Engineer: The target is a bacterial nuclear transport factor 2 family protein.

Target sequence: MFFQSAQGATPKDNAALVTDYLHALFFDKDLNAVEQYWGTQMIQHNPTLPDGHAVLRQIIGKLGPDFKYEQGLTMNKGNFVMVHGRYTGWGPKPMVGVDIFRIENGKVVEHWDVLQEEVPADKSPNGHAMFPAK

Starting minibinder sequence: SEEERQLEKAKYSAKSIAMIATIFLGSDDVDDADRAELRELRDRLARKVEDKLRSGTLTSSEMDALIRGADDLAAAPEFTAELVIRIQRDVLAQ

Predicted starting complex, target first:
């Protein structure tokens, strides 16, 4: 059982909630995950996406074998969860960055991200990978 | 300013269109003919936008076409390869 909305989740429970959400969304490709995990508010701060459920649900419905999401370091503070991750097949090039979620009453109600195109370690001046952080 | 706001919106509209096109390119739901056209259009549109942003030559008409295209995707009741292809063609026609 993943939700404890009636009791107010602890910070650790919020990280588990987001982990379950991302797994359902990107690994299971479960179209119901958007409605199941997001509250009635769907506030989107990614400038490539509108508010609401519709576009994301359509996107999840089209994910195929070229798409991959890798979850990395996950941290929380209060009602916020930050997730370091790597996307392949989301845009023309692999992307690395952070997704930020605000949790209210056991639901995801707001999202931000900061993503940048991945530079592989062997092409980086410092020789270090951008993902994962460990 | 209004001009800076339009430019920023056009930039992210272009990224949104490219994202959706890339997701369709990786989808099992797209036949080979549509996939080939979708790839060609995405690559051509991405090059055009990148070059024009770099040179500062993206026109207001081109910016509006990008914004309209992304808005049409966001409002669509169903994403299809045909819709994504049509949107990319329309933007490129500007």
């Amino acid at each position: 059982m993943f939700f404890q909305s009636a009791q107010g989740a602890t910070p650790k429970d919020n990280a588990a909630l987001v982990t379950d959400y991302l797994h359902a969304l990107f690994f299971d490709k479960d179209l119901n995950a958007v409605e199941q995990y997001w509250g009635t508010q769907m506030i989107q701060h990614n400038p490539t996406l509108p508010d609401g459920h519709a576009v994301l649900r359509q996107i999840i419905g089209k994910l195929g074998p070229d798409f991959k999401y890798e979850q990395g370091l996950t941290m929380n503070k209060g009602n916020f969860v930050m997730v370091h991750g790597r996307y392949t097949g989301w845009g023309p090039k692999p992307m690395v960055g952070v997704d930020i979620f605000r949790i209210e009453n056991g639901k995801v109600v707001e999202h931000w991200d900061v993503l940048q195109e991945e530079v592989p370690a062997d092409k980086s001046p410092n020789g270090h990978a951008m993902f994962p952080a460990k | 300013s209004e001009e800076e706001r339009q430019l920023e919106k056009a930039k992210y509209s272009a990224k949104s269109i490219a994202m959706i096109a890339t997701i369709f390119l990786g989808s099992d739901d797209v036949d080979d003919a549509d996939r080939a056209e979708l790839r060609e259009l995405r690559d051509r549109l991405a090059r055009k936008v990148e070059d024009k942003l770099r040179s500062g030559t993206l026109t207001s008409s081109e910016m509006d076409a990008l914004i309209r295209g992304a808005d049409d995707l966001a409002a669509a009741p169903e994403f299809t390869a045909e819709l994504v292809i049509r949107i990319q063609r329309d933007v490129l026609a500007q």

Analyst: All structures and binding outcomes here are computed predictions, not experimental measurements.

Engineer: Is Phe79→Ala in the binder expected to increase its affinity for the target?

Analyst: No, a decrease is expected. In the starting design, this loop phenylalanine rests against the target's Val55 and Gln58, and its backbone hydrogen-bonds to Gln58. With alanine, the binder cannot be placed reliably, so the new contacts are unknown. Losing the ring plausibly removes a hydrophobic anchor.

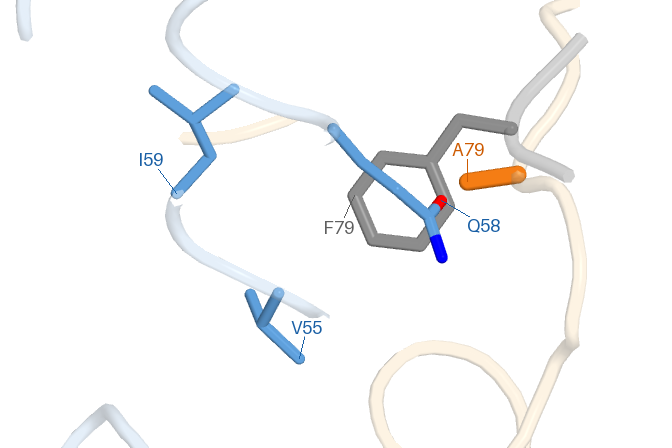
Binder Phe79→Ala, with the old side chain in gray, the new one in orange, and target residues Val55, Gln58 and Ile59 in blue. In every panel, a dashed line is a polar contact in that particular model; some don't hold up in repeat predictions, and the text doesn't count them.

Engineer: I'm curious whether Met19→Val leaves the target bound more firmly than the starting design does.

Analyst: No, less firmly, by prediction. Both side chains reach the target's Trp90 from helix 1, and the variant adds a contact between binder Ala18 and target Pro92. Those contacts don't explain the drop, though valine is shorter and less suited to a helix. The starting design remains the current lead.

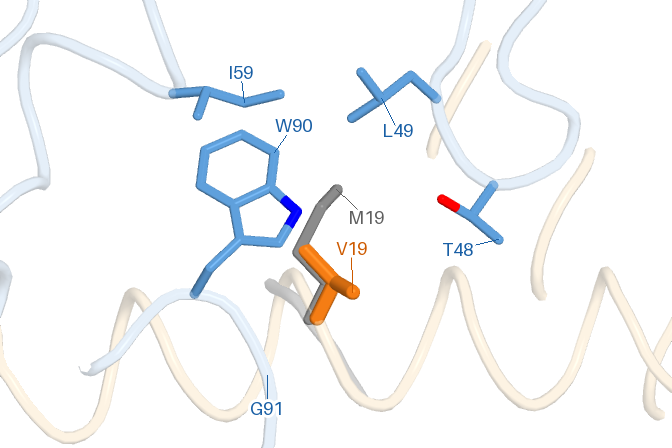
Binder Met19→Val beside target Thr48, Leu49, Ile59 and Trp90.

Engineer: How would you characterise the impact of Arg42→Tyr on the bound state?

Analyst: The bound state is predicted to be greatly destabilised. Arg42, in helix 2, only grazes the target's Pro92, yet the variant has no dependable docking arrangement. So slight a contact hardly explains the loss; the arginine may also support the binder's own fold. It stays.

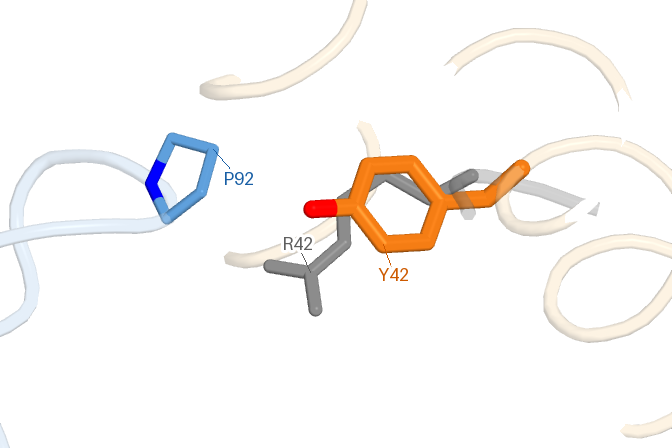
Binder Arg42→Tyr near target Pro92.

Engineer: Ala74→Phe: good idea or bad idea for binding?

Analyst: Good idea, predicted affinity rises. From helix 3, alanine scarcely reaches the target's Pro50 and Val55, whereas phenylalanine settles against both. Binder Met19 also gains contact with target Leu49. The ring probably covers a nonpolar patch that a methyl group leaves open. This variant becomes the current lead.

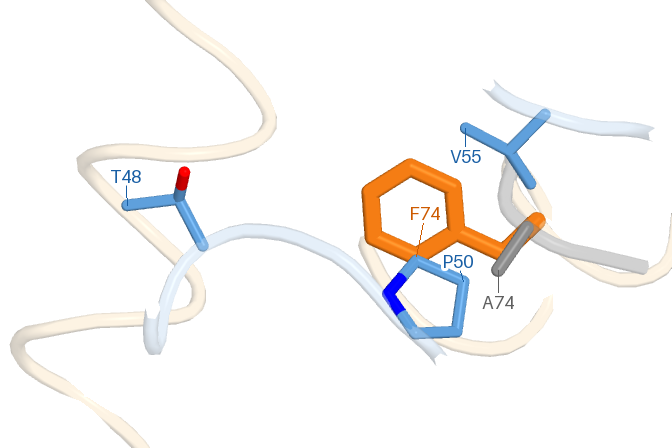
Binder Ala74→Phe with target Thr48, Pro50 and Val55.

Engineer: Is the binder worse after Met19→His than the current lead is?

Analyst: Yes, it is predicted to bind far worse. Methionine lies against the target's Leu49 and Trp90, while the histidine variant yields no trustworthy complex. A rigid, polar ring seems a poor substitute for a flexible chain among these hydrophobic neighbours, so Met19 is kept.

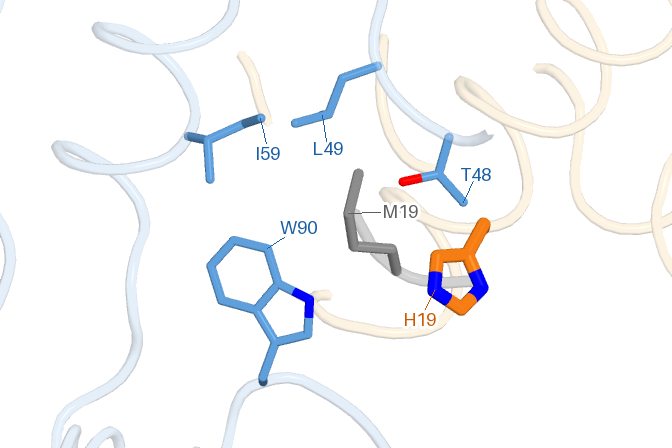
Binder Met19→His among target Thr48, Leu49, Ile59 and Trp90.

Engineer: Does Ser27→Lys do anything to binding at all?

Analyst: Not really, it's predicted to be neutral. In the current lead, this loop serine just brushes the target's Lys62 and Gly64; lysine leans on Lys62. Binder Thr22 and Arg42 gain contacts with target Gly89 and Pro92 respectively, and binder Gly26 forms a backbone-to-backbone hydrogen bond with target Asp66. However, binder Phe79 loses target Val55. The changes may cancel, and the mutation is not kept.

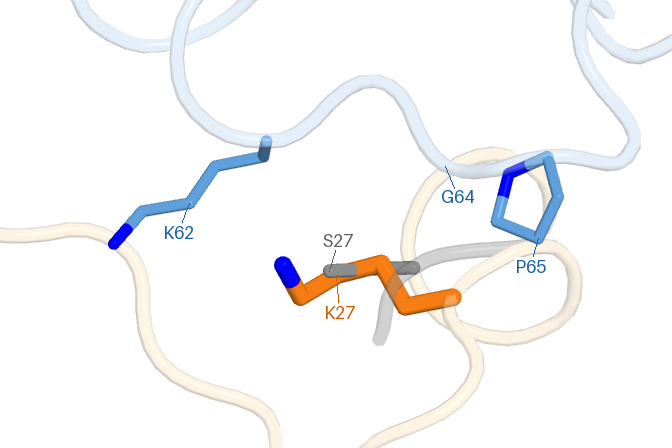
Binder Ser27→Lys beside target Lys62, Gly64 and Pro65.

Engineer: Is Ser16→Val expected to increase affinity?

Analyst: No, a decrease is expected. Ser16, in helix 1, touches the target's Thr48 and hydrogen-bonds to its backbone. Valine keeps the touch but has no hydroxyl for the bond, and binder Met19 loses target Leu49. Serine's bond probably helps position the helix, and serine stays.

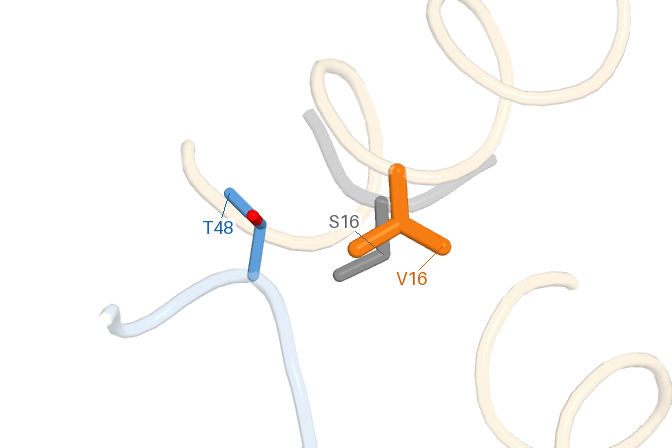
Binder Ser16→Val next to target Thr48.

Engineer: I'd appreciate your insight on whether Asp29→Trp holds the target more firmly than the current lead does.

Analyst: No, far less firmly in the prediction. This loop aspartate forms a salt bridge with the target's Lys62. Tryptophan removes the negative charge and adds bulk, either of which could explain why no reliable bound arrangement emerges. Asp29 is retained.

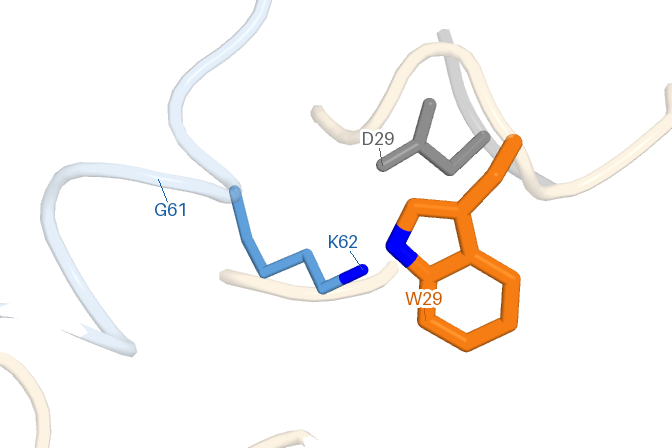
Binder Asp29→Trp, with the variant laid onto the earlier design's pose, near target Gly61 and Lys62.

Engineer: What impact does Thr22→Tyr have on the bound state?

Analyst: The modelled bound state is strongly destabilised. Threonine, in helix 1, meets the target's Trp90 and Gly91. Tyrosine meets both and Pro92 as well, so the contacts don't account for the loss. The current lead is unchanged.

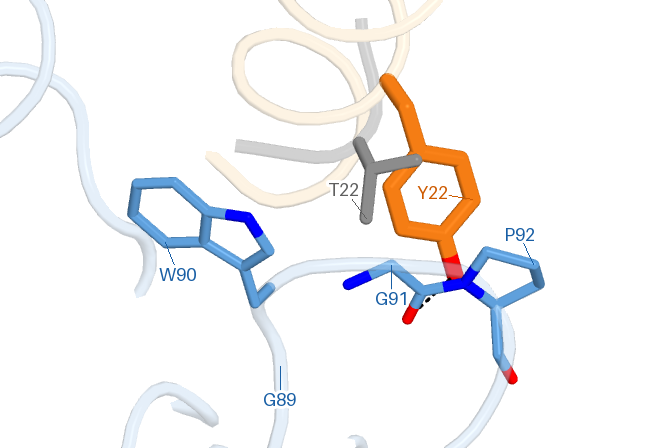
Binder Thr22→Tyr with target Gly89, Trp90, Gly91 and Pro92.

Engineer: And Ala18→Ile, good or bad for binding?

Analyst: Good, computed affinity rises. Alanine at this helix 1 position has no consistent contact with the target, but isoleucine reaches its Pro92. Binder Arg42 also engages that proline, and binder Thr22 picks up target Gly89. The larger nonpolar side chain may help seat this target loop. The current lead now carries Ile18 and Phe74.

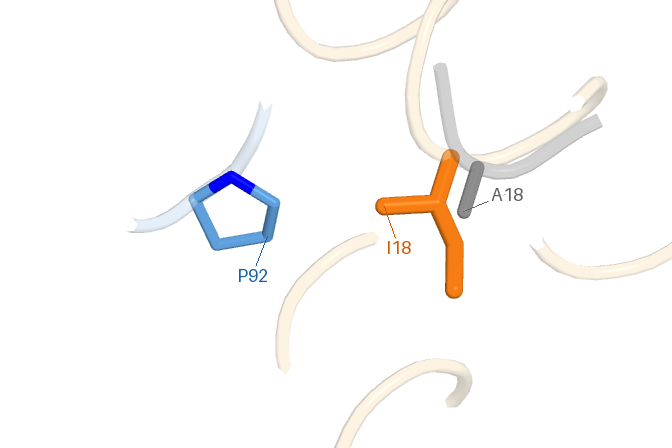
Binder Ala18→Ile near target Pro92.

Engineer: With Ile18 in place, does Thr22→Tyr make a worse binder than the current lead?

Analyst: No, it is predicted to bind about the same. Tyrosine keeps threonine's contacts with the target's Gly89, Trp90 and Gly91, adds Pro92, and hydrogen-bonds to the Gly91 backbone. Binder Tyr12 gains target Thr48, but Ile18 loses Pro92, which suggests a trade. Thr22 stays. The same mutation is very costly alongside Ala18, so its effect depends on its neighbour.

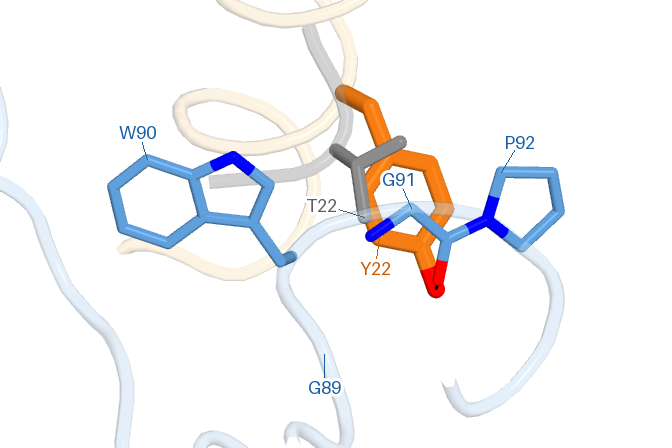
Binder Thr22→Tyr in the Ile18 design, with target Gly89, Trp90, Gly91 and Pro92.

Engineer: Does Phe24→Leu affect binding at all?

Analyst: Not really, the prediction is neutral. Either helix 1 side chain lies against the target's Lys62, so a ring seems unnecessary here. That lysine also gains a salt bridge with binder Glu78 and a hydrogen bond with the backbone of binder Phe79, without net benefit. Phe24 remains.

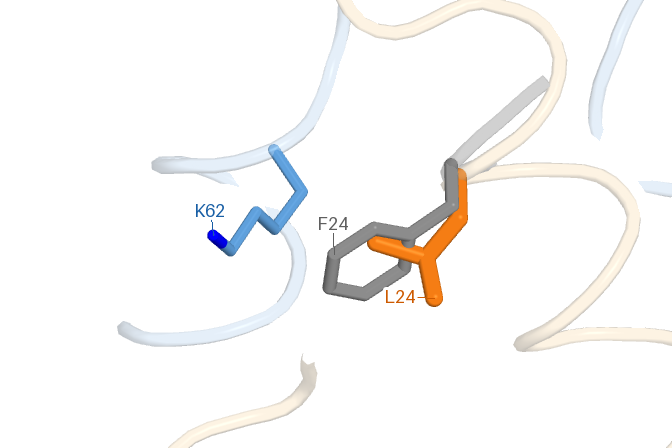
Binder Phe24→Leu beside target Lys62.

Engineer: Should we expect higher affinity from Gly26→Ala?

Analyst: No, a large decrease is expected. Both residues only skim the target's Gly64, Pro65 and Asp66, so the contacts offer no explanation. Gly26 sits at the end of helix 1, where the turn may need backbone angles that alanine adopts poorly. Glycine is kept.

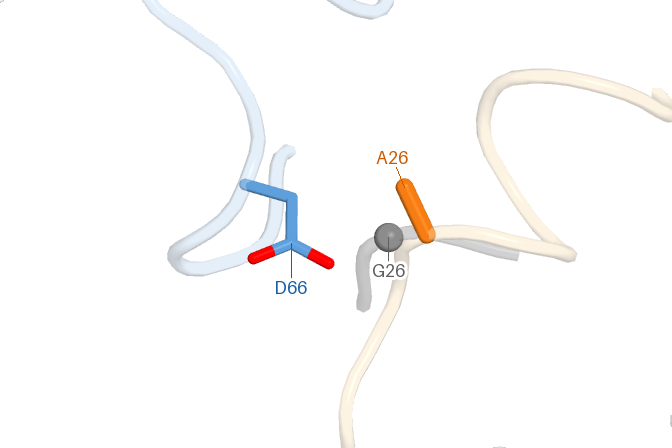
Binder Gly26→Ala near target Asp66.

Engineer: I wonder whether Phe79→Gln leaves the target bound more firmly.

Analyst: No, less firmly, as modelled. Glutamine touches and hydrogen-bonds to the target's Gln58 but gives up Val55. Binder Ile20 and Ile23 both lose target Ile59, and binder Ser27 loses the hydrogen bond it makes in the current lead to the target's Lys62 backbone. The ring may steady the wider interface, and it stays.

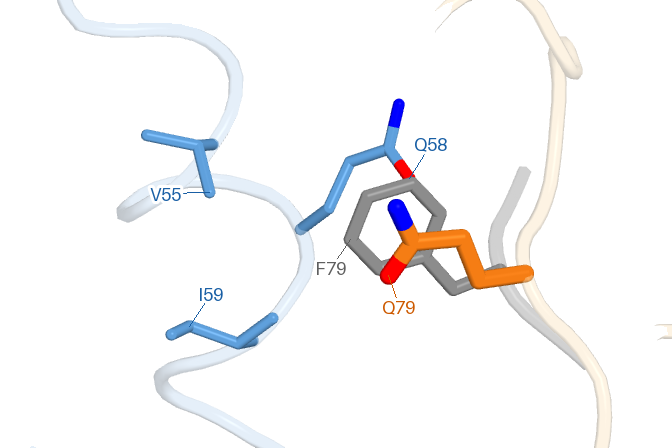
Binder Phe79→Gln with target Val55, Gln58 and Ile59.

Engineer: How would you describe the effect of Met19→Val on the bound state, now with Ile18 and Phe74?

Analyst: It is predicted to be destabilised, as in the earlier trial. Valine retains the target's Trp90 but misses Leu49, and binder Ile23 loses target Ile59. Methionine's reach and flexibility plausibly suit this site in both backgrounds, and it is retained.

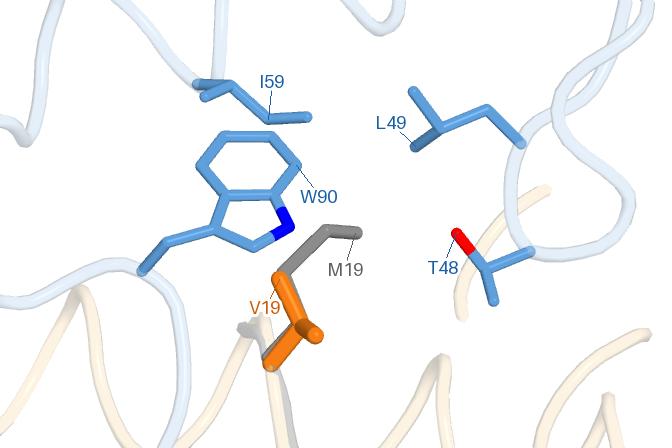
Binder Met19→Val among target Thr48, Leu49, Ile59 and Trp90.

Engineer: Phe74→Tyr: good idea or bad idea?

Analyst: Neither, really. Predicted binding holds steady. Tyrosine covers the target's Pro50 and Val55 as phenylalanine does and adds a hydrogen bond to the Thr48 backbone, while binder Ile23 loses target Ile59. The new bond may only repay that loss or the cost of shedding water. Phe74 stays.

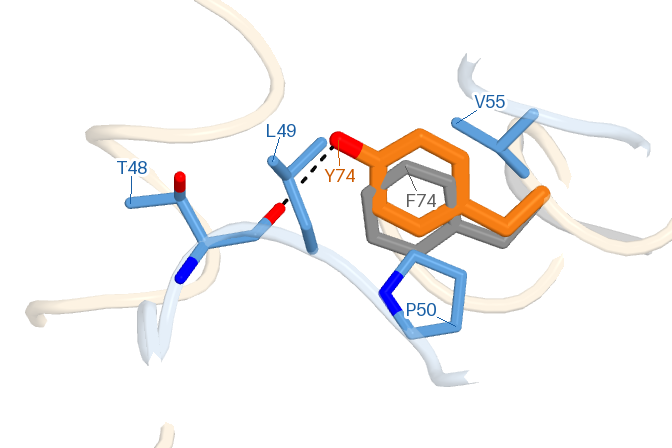
Binder Phe74→Tyr with target Thr48, Leu49, Pro50 and Val55.

Engineer: Is the binder worse after Phe79→Asn than the current lead?

Analyst: Yes, it is predicted to bind worse. Asparagine hydrogen-bonds to the target's Gln58 but lacks the ring's packing against Val55 and Gln58. Binder Ile20 loses target Ile59, and binder Ser27 and Pro77 lose their hydrogen bonds to target Lys62 and Gln58 respectively. A polar bond apparently cannot replace the hydrophobic surface, so Phe79 is kept.

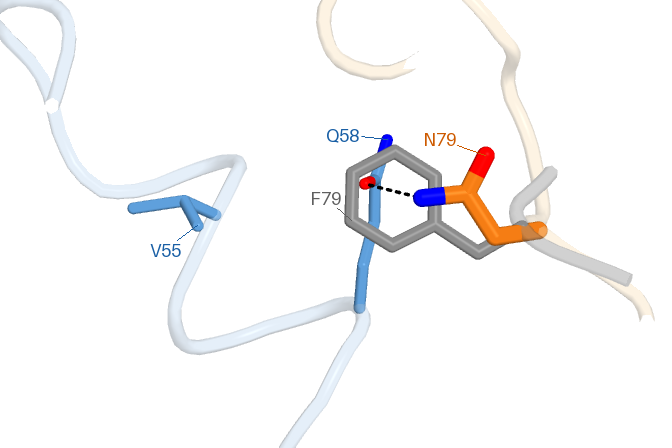
Binder Phe79→Asn beside target Val55 and Gln58.

Engineer: Does Phe74→His do anything to binding?

Analyst: Not really, it's computed to be neutral. Histidine still sits against the target's Pro50 and Val55. Target Ile59 gains binder Phe79 and loses binder Ile20, while binder Lys15 loses target Thr48. With all three rings performing alike, shape seems to matter more here than polarity. The current lead stands.

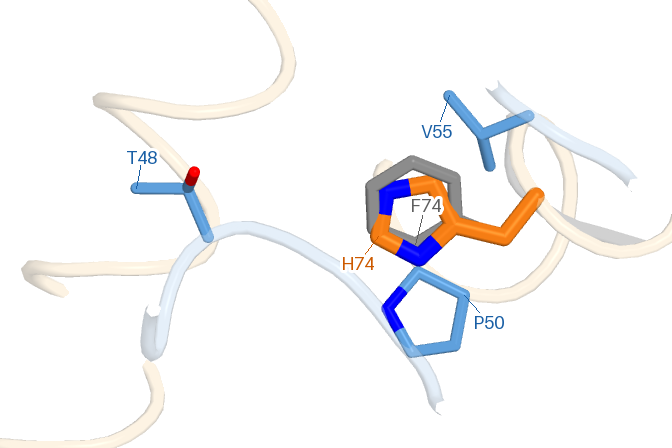
Binder Phe74→His with target Thr48, Pro50 and Val55.

Engineer: Which design is best overall?

Analyst: The one carrying Ala74→Phe and Ala18→Ile. It is predicted to bind far better than the start, and its interface is modelled with confidence.

Final sequence: SEEERQLEKAKYSAKSIIMIATIFLGSDDVDDADRAELRELRDRLARKVEDKLRSGTLTSSEMDALIRGADDLFAAPEFTAELVIRIQRDVLAQ

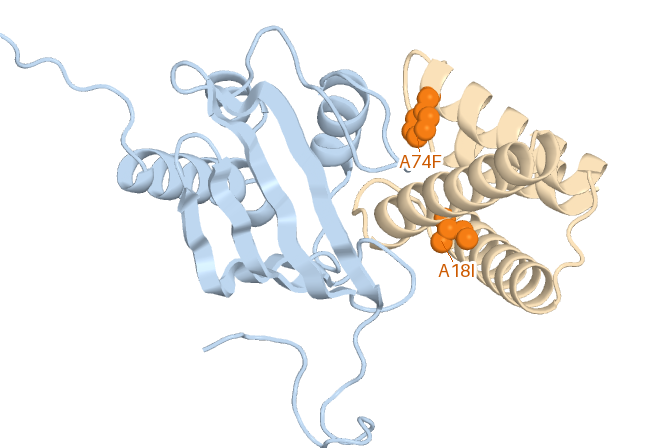
The whole final complex, with the target in pale blue, the binder in pale orange, and binder Ile18 and Phe74 as orange spheres.

Engineer: What does this target want from a binder?

Analyst: The predictions favor a largely nonpolar face on helix 1: Ile18 against target Pro92, flexible Met19 against target Leu49 and Trp90, and Ile20 and Ile23 against target Ile59, though those last two are not varied here. They also favor two rings around the target's Val55. Binder position 74 accepts phenylalanine, tyrosine or histidine, while position 79 prefers phenylalanine to alanine, glutamine or asparagine.

Among the binder's polar residues, they favor the small hydroxyl of Ser16 for the target's Thr48 backbone and the negative charge of Asp29 for its Lys62. Binder positions 24 and 27 are more forgiving, accepting leucine and lysine respectively.

The predictions argue against valine or histidine at binder position 19, valine at 16, alanine in place of Gly26, tryptophan at 29 and tyrosine in place of Arg42. Tyrosine at 22 is tolerated alongside Ile18 but offers no advantage over threonine. Extra hydrogen bonds do not reliably help; both predicted gains come from enlarging an alanine to reach nonpolar target surface.